# An antibody Fv against TonB

The binder covers a stretch of helix, several strands, and nearby loops and the tail of the target, the energy transducer TonB from Flavobacteriaceae (possibly just one domain of it). All structures here are computed, and each change in binding is a model's estimate rather than a measurement.

Target: VIDEVPVFPGCENESDEEAKKKCMSSGIANFVNSNFKVKEMREFAEVGMNRVIVQFKIDSTGQVVNAEARARSPELEAEAIRVVNALPKMEPGKQRGKEVGVMYSLPIVFQVGE

Starting design: VH: QVQLQQSGPGLVKPSGTLSLTCAVSGASIVDLVVLSWVRQSPGRGLEWIGGIQLGAGASYSPSLKSRVTMSVDQPKNQFSLHLTSVTAADTAVYYCARIQGEFEYWGQGTLVTVSS VL: DIQLTQSPSSLSVSVGDRVTITCRASQAIYEFLAWYQQKPGKAPKLLLYAASTLQSGVPSRFSGSGSGTDFTLTISSLQPEDFATYYCQHRNSKGFFGGGTKVEIK

Predicted starting complex, target first:
Amino acid sequence: VIDEVPVFPGCENESDEEAKKKCMSSGIANFVNSNFKVKEMREFAEVGMNRVIVQFKIDSTGQVVNAEARARSPELEAEAIRVVNALPKMEPGKQRGKEVGVMYSLPIVFQVGE
Amino acid sequence: QVQLQQSGPGLVKPSGTLSLTCAVSGASIVDLVVLSWVRQSPGRGLEWIGGIQLGAGASYSPSLKSRVTMSVDQPKNQFSLHLTSVTAADTAVYYCARIQGEFEYWGQGTLVTVSS
Amino acid sequence: DIQLTQSPSSLSVSVGDRVTITCRASQAIYEFLAWYQQKPGKAPKLLLYAASTLQSGVPSRFSGSGSGTDFTLTISSLQPEDFATYYCQHRNSKGFFGGGTKVEIK
Repeated sequence: VIDEVPVFPGCENESDEEAKKKCMSSGIANFVNSNFKVKEMREFAEVGMNRVIVQFKIDSTGQVVNAEARARSPELEAEAIRVVNALPKMEPGKQRGKEVGVMYSLPIVFQVGE
Repeated sequence: QVQLQQSGPGLVKPSGTLSLTCAVSGASIVDLVVLSWVRQSPGRGLEWIGGIQLGAGASYSPSLKSRVTMSVDQPKNQFSLHLTSVTAADTAVYYCARIQGEFEYWGQGTLVTVSS
Repeated sequence: DIQLTQSPSSLSVSVGDRVTITCRASQAIYEFLAWYQQKPGKAPKLLLYAASTLQSGVPSRFSGSGSGTDFTLTISSLQPEDFATYYCQHRNSKGFFGGGTKVEIK
């Protein structure tokens, strides 16, 4: 269990760690919404709902590193990794006052119509 | 806090059209949001009806696709389900859902009874 | 179309028991399987996605495993609030559900 969660840009003034975590999750979701190229990915996806799972680390400097993705196609995996690697630098998480790396799992969900 | 509030008639006559609306508060309907309808009847369990995404179109369950339409009203932050030519087999509790990344929220459920 | 078969269809168990529920897909779905909990009169609640990843706020006594066609949901030590019906769902493509497993008090 980590004492202080990473802080996404704009979440610095949230009242407690739970609020900062929710703010970070929303910030990441908004970033993905603006940056994931869903139209270009349609040909690499199934008709219907599609899910890409991206795992990455926010390291002790607040940088996103070690992004890996699982999806139906390598093109979807690569796009998810591209988007996550473009995330802004964050304030790192802390354990006992020391900056530490924190692992995240992020689902990206989209729909392809018939 | 995100909430989905369902509305629509709970009683529909056979051969009529079932129409339900799901209003989203606490979050906007944006591009990478999948909006779904699911129904549940005692004899059939949970049944996915379809999913829709703003600007990306819809897909529907094969068993229902000839009778179902979903739509998004982005200005009202709402999405809707229409199922035509209903029979008693369409009697069920209908749920809407909103999925964005790791966030998943469901409406409260609406019992729709198809009865003369 | 992908069919999901859950077993057992029901369980009678006591608080503290280890509970195991299985879901088998008619063809490979890799890790694209979700588990839901549903209590009477309530909407389903997402517990796990990608076969083994816990949804935020879900207690760690819930775990999932499997890939390909065979998947398992485990409750390590059942609590009173865990009496419910559990569904698996294939979350890619058309969103098909399993038939459900009712977990009820012995």

Residues are numbered sequentially along each chain, not by an antibody scheme. Binder residues are marked heavy or light, and the rest belong to the target.

## The heavy loops and the target's tail

Is heavy V30L + G55A + Y60F + G101P predicted to bind more tightly or more loosely than the starting design? Heavy Val30 rests against Asn33, the heavy Tyr60 backbone hydrogen-bonds to Glu114, and the glycines graze the target.

Much more loosely, and the variant has no reliable pose. Replacing glycines restricts the backbone, which may distort these loops, but no single cause can be isolated.

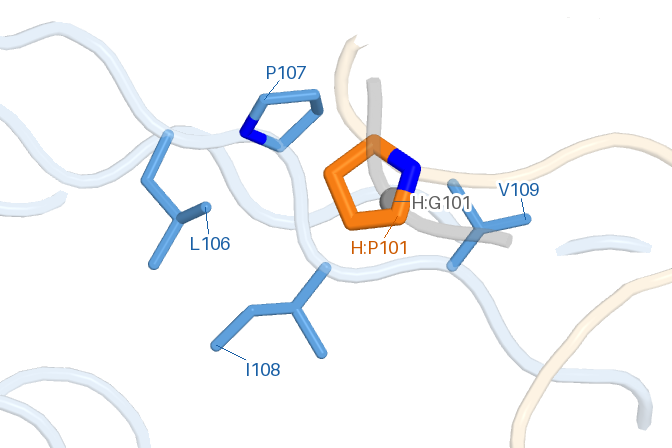
Heavy G101P is overlaid on the starting pose near Pro107 and Val109, with the old side chain gray, the new one orange and target residues blue. Here and below, any dashes link polar atoms that lie close in one sampled model; the text goes by what most predictions agree on, which may be fewer bonds.

With heavy V34S + G51L + G57N + Y60P, does the modelled hold change? Heavy Val34 contacts Met49 and Val109 through Gln111, and heavy Gly57 skims the tail. The backbones of heavy Gly51 and Tyr60 bond to Gln111 and Glu114.

Yes, it weakens greatly, leaving the placement uncertain. Serine gives up nonpolar surface, leucine adds bulk and proline lacks a backbone NH, any of which could matter.

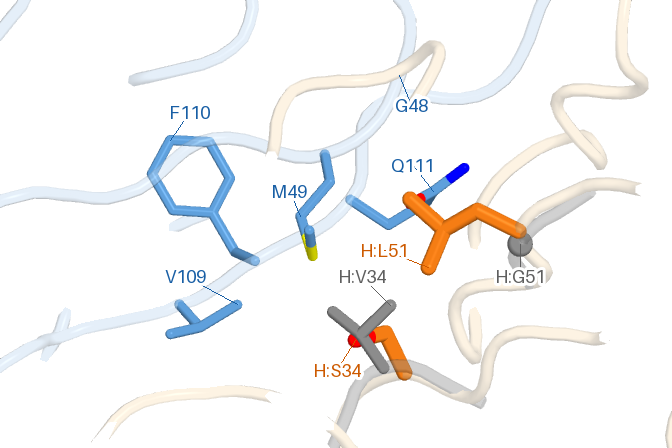
Heavy V34S + G51L is overlaid on the starting pose beside Met49, Val109, Phe110 and Gln111.

What happens to predicted affinity with heavy S59T + light Y49F? Heavy Ser59 hydrogen-bonds to Gln111 and touches Glu114, while light Tyr49, in the framework, lies against Arg51 and Pro107.

It falls. The new contacts are too uncertain to show whether the added methyl or the missing hydroxyl is responsible.

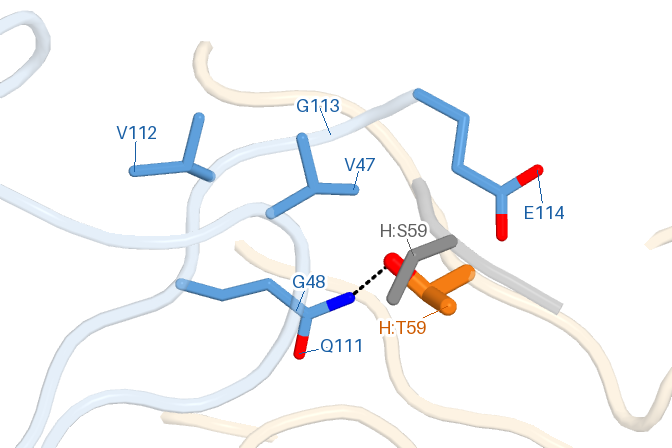
Heavy S59T is shown with Gln111 and Glu114.

## Contacts from both chains

Is heavy D31E + E102I with light F32Y + S93P a tighter or looser predicted binder? The heavy Asp31 backbone bonds to Asn33, and heavy Glu102 bonds to Ser25 and touches Pro107. Light Phe32 meets Arg51 and Ala71, and light Ser93 pairs backbones with Met49.

Far looser, with no dependable pose. Proline could disrupt the backbone pairing, and isoleucine cannot replace glutamate's hydrogen bond.

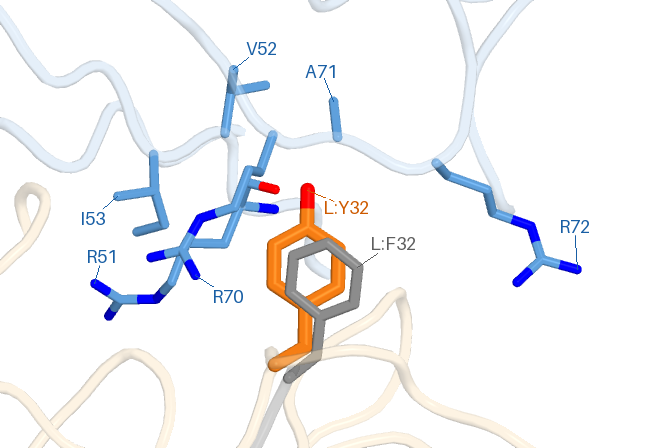
Light F32Y is overlaid on the starting pose near Arg51 and Ala71.

Does heavy S59D + light T53N alter the computed grip? Heavy Ser59 sits by Gln111 and Glu114, and light Thr53 just reaches Ser105.

Yes, much of it goes, and the model cannot settle on a placement. Glu114 may repel the aspartate, although the earlier loss with neutral threonine suggests that fit could also matter.

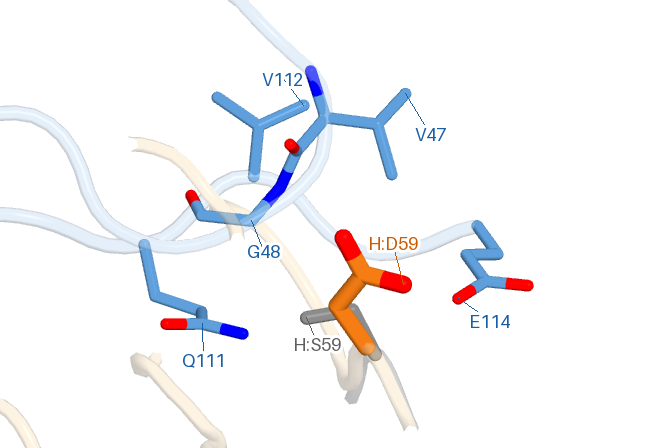
Heavy S59D is overlaid on the starting pose beside Gln111 and Glu114.

How does predicted affinity respond to heavy I52L + Q53L + G101I with light N92R? Heavy Ile52 and Gly101 make only glancing contact. Heavy Gln53 lies on Phe110 and Gln111 and bonds to the latter's backbone, while light Asn92 bonds to the Arg51 backbone.

It drops steeply, and the pose is unresolved. Leucine cannot make glutamine's hydrogen bond, and the new arginine may bring positive charge too near Arg51.

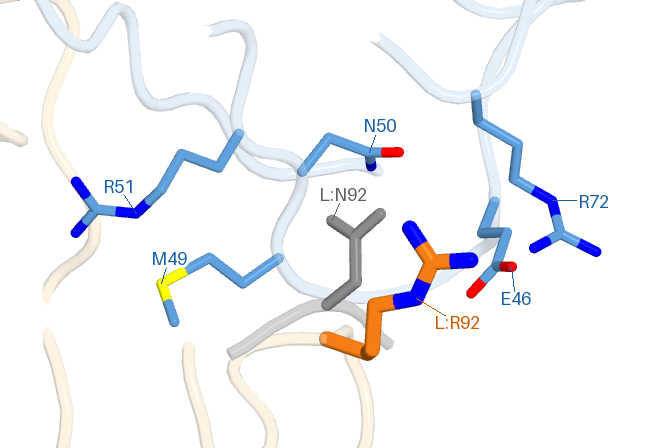
Light N92R is overlaid on the starting pose near Asn50, Arg51 and Arg72.

Should heavy E102I + light S93V bind more tightly or more loosely in the model? The old residues hydrogen-bond to Ser25 and the Met49 backbone, respectively.

Much more loosely, without a trustworthy pose. Both put branched, nonpolar side chains at polar contacts, and either could be costly.

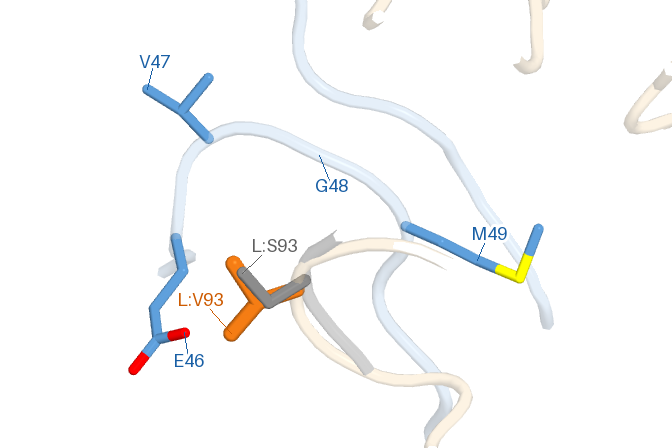
Light S93V is shown with Glu46, Val47, Gly48 and Met49.

If we swap in heavy G51Y + light Y49S, is the predicted hold any different? The heavy Gly51 backbone bonds to Gln111, and light Tyr49 covers Arg51 and Pro107.

Yes, it is far weaker, and the contacts cannot be read reliably. A ring may crowd the glycine site, while serine offers Pro107 little surface.

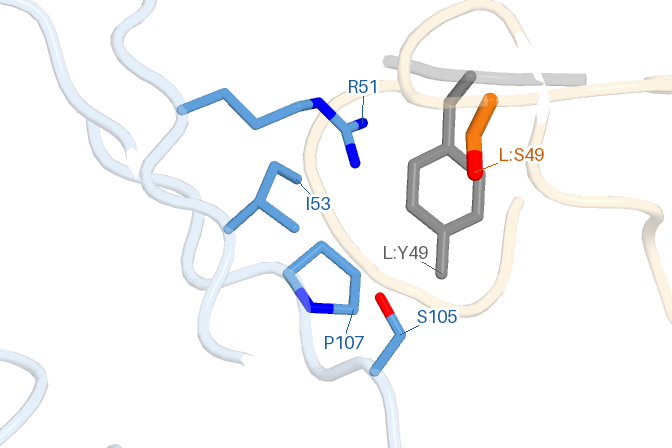
Light Y49S is overlaid on the starting pose near Arg51 and Pro107.

Where does heavy G101D + light S93Y take predicted affinity? Heavy Gly101 brushes Arg51, Pro107 and Val109, and light Ser93 pairs with Met49.

Sharply down, with no convincing pose. Both sites may be short of room, and aspartate puts a charge near nonpolar residues.

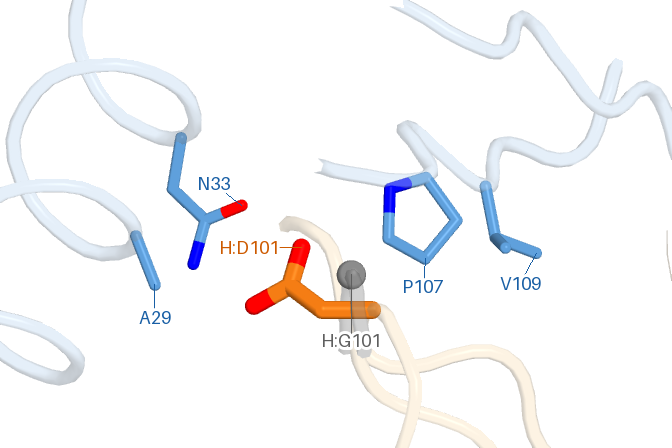
Heavy G101D is shown with Ala29, Asn33, Pro107 and Val109.

## The light CDR3 loop and its surroundings

Is heavy G55N + Q100Y with light R91Q + K94Y modelled as tighter or looser? Heavy Gly55 grazes Arg42, and heavy Gln100 grazes Ala29 and Asn33. Light Arg91 touches Met49 close to the like-charged Arg51, and light Lys94 forms a salt bridge with Glu114.

Far looser. No firm pose emerges to explain why, so the starting design remains the best design so far.

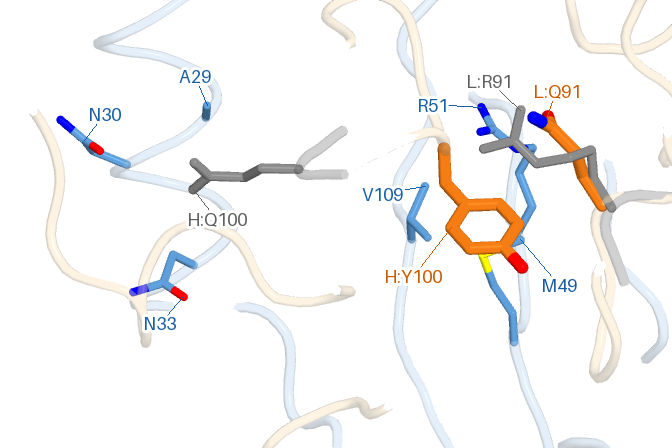
Light R91Q + heavy Q100Y is overlaid on the starting pose among Asn33, Met49 and Arg51.

Does light R91Q + N92Q change the expected hold? Light Arg91 sits near the charge of Arg51, and light Asn92 bonds to that residue's backbone.

Yes, it strengthens greatly, and both replacements are carried forward. Light Gln91 lies against Arg51 and hydrogen-bonds to it. Light Gln92 keeps the backbone bond, adds one to Glu46 and reaches Asn50 and Arg72. Relief of charge repulsion and longer reach probably help, though their shares are unknown. R91Q was also in the previous variant, so its company matters.

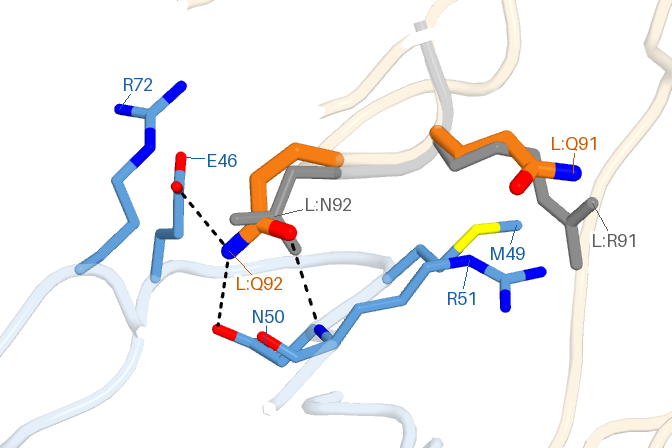
Light R91Q + N92Q is shown with Glu46, Asn50, Arg51 and Arg72.

## The helix and the neighboring strands

What becomes of predicted affinity on adding heavy D31N + L32G and light E31M + K94Y? The backbones of heavy Asp31 and Leu32 bond to Asn33, and the leucine also contacts Val32, Phe36 and Val38. Light Glu31 forms a salt bridge with Arg70, while light Lys94 now only skims Glu114.

It rises, and this becomes the best design so far. Light Met31 lies against Ile53 and Arg70, but heavy Asn31 has no stable contact, and heavy Gly32 and light Tyr94 touch only lightly. Elsewhere, heavy Trp48 meets Met49 and heavy Gln100 bonds to Asn30. Methionine's nonpolar contact and a slight reseating of the binder may outweigh what is lost.

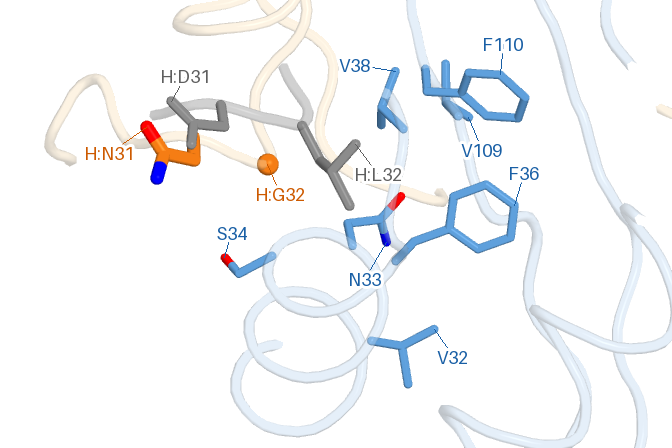
Heavy D31N + L32G is shown with Val32, Asn33, Phe36 and Val38.

Against that design, is heavy V34S + G51H + I52Y + F103S predicted to be tighter or looser? Heavy Val34 covers Val109 through Gln111, the heavy Gly51 backbone bonds to Gln111, and heavy Ile52 grazes it. Heavy Phe103 rests on Ser25, Ser26 and Ala29.

Much looser. Heavy His51 touches Met49 and bonds to Gln111, but heavy Ser34 only brushes Val109, and heavy Tyr52 and Ser103 have no lasting contact. Heavy Ala58 also loses its backbone bond to Glu114. The lost packing on strand and helix probably outweighs the histidine's contacts.

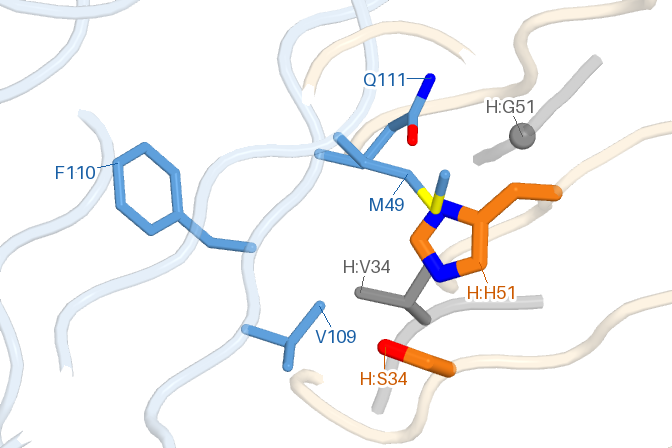
Heavy V34S + G51H is shown with Met49, Val109, Phe110 and Gln111.

With heavy Q100L alone, does the modelled hold differ? Heavy Gln100 touches Asn30 and hydrogen-bonds to it.

Yes, it improves, and the replacement is kept. Leucine gives up the bond but fits against both Asn30 and Asn33. A compact nonpolar side chain seems to cover this helix better, even though the neighbors are polar. The earlier tyrosine, tried with other replacements, does not suggest that any large side chain would do.

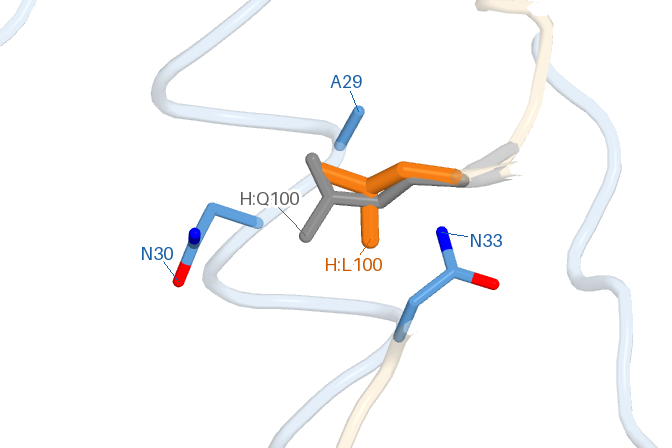
Heavy Q100L is shown with Ala29, Asn30 and Asn33.

What does heavy G101L + light Q92N do to predicted affinity? Heavy Gly101 skims Asn33, Pro107 and Val109, while light Gln92 touches Asn50 and bonds to the Arg51 backbone.

It falls a long way. Heavy Leu101 reaches Ala29, Val32, Leu106 and Ile108, but contacts from heavy Val34, Leu100 and Phe103 thin out. Light Asn92 keeps the backbone bond and loses Asn50. The leucine may displace its neighbors, consistent with the losses whenever this glycine is replaced, although the shorter asparagine could share the blame.

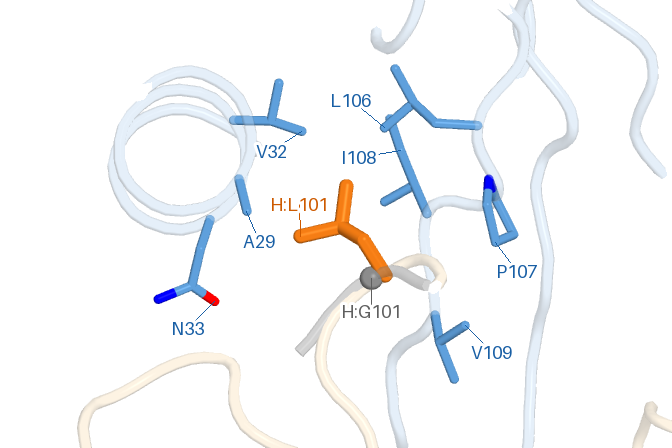
Heavy G101L is shown with Ala29, Val32, Leu106 and Ile108.

## What the predictions favor

The best design overall carries heavy D31N + L32G + Q100L and light E31M + R91Q + N92Q + K94Y. It is predicted to bind far better than the start, with a confidently modelled interface.

Final design: VH: QVQLQQSGPGLVKPSGTLSLTCAVSGASIVNGVVLSWVRQSPGRGLEWIGGIQLGAGASYSPSLKSRVTMSVDQPKNQFSLHLTSVTAADTAVYYCARILGEFEYWGQGTLVTVSS VL: DIQLTQSPSSLSVSVGDRVTITCRASQAIYMFLAWYQQKPGKAPKLLLYAASTLQSGVPSRFSGSGSGTDFTLTISSLQPEDFATYYCQHQQSYGFFGGGTKVEIK

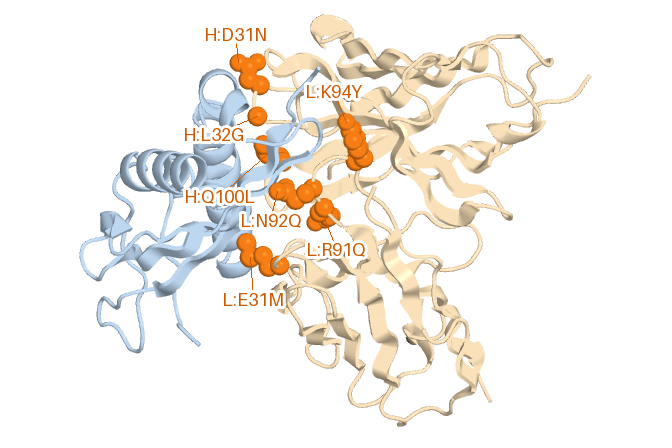
The final complex shows the target in pale blue, the binder in pale orange and the side chains that differ from the start as orange spheres.

Along the helix, the predictions favor leucine at heavy 100 and retaining the ring of heavy Phe103. On the strands, heavy Val34 and Ile99 give Val109 nonpolar partners, light Phe32 and Tyr49 supply aromatic surface, and light Met31 covers Ile53. Around Arg51, the preference is for neutral hydrogen-bonding side chains, with glutamine at light 91 and 92.

The target's tail is held by hydrogen bonds from heavy Gln53 and Ser59 and the backbones of heavy Gly51, Ala56 and Ala58, while light Ser93 pairs with Met49. The models argue against enlarging heavy Gly51, Gly101 or Ser59 or light Ser93, shrinking the packing residues, or placing positive charge near Arg51. These cautions come from combined replacements, so they are less certain than the single-replacement gain at heavy 100.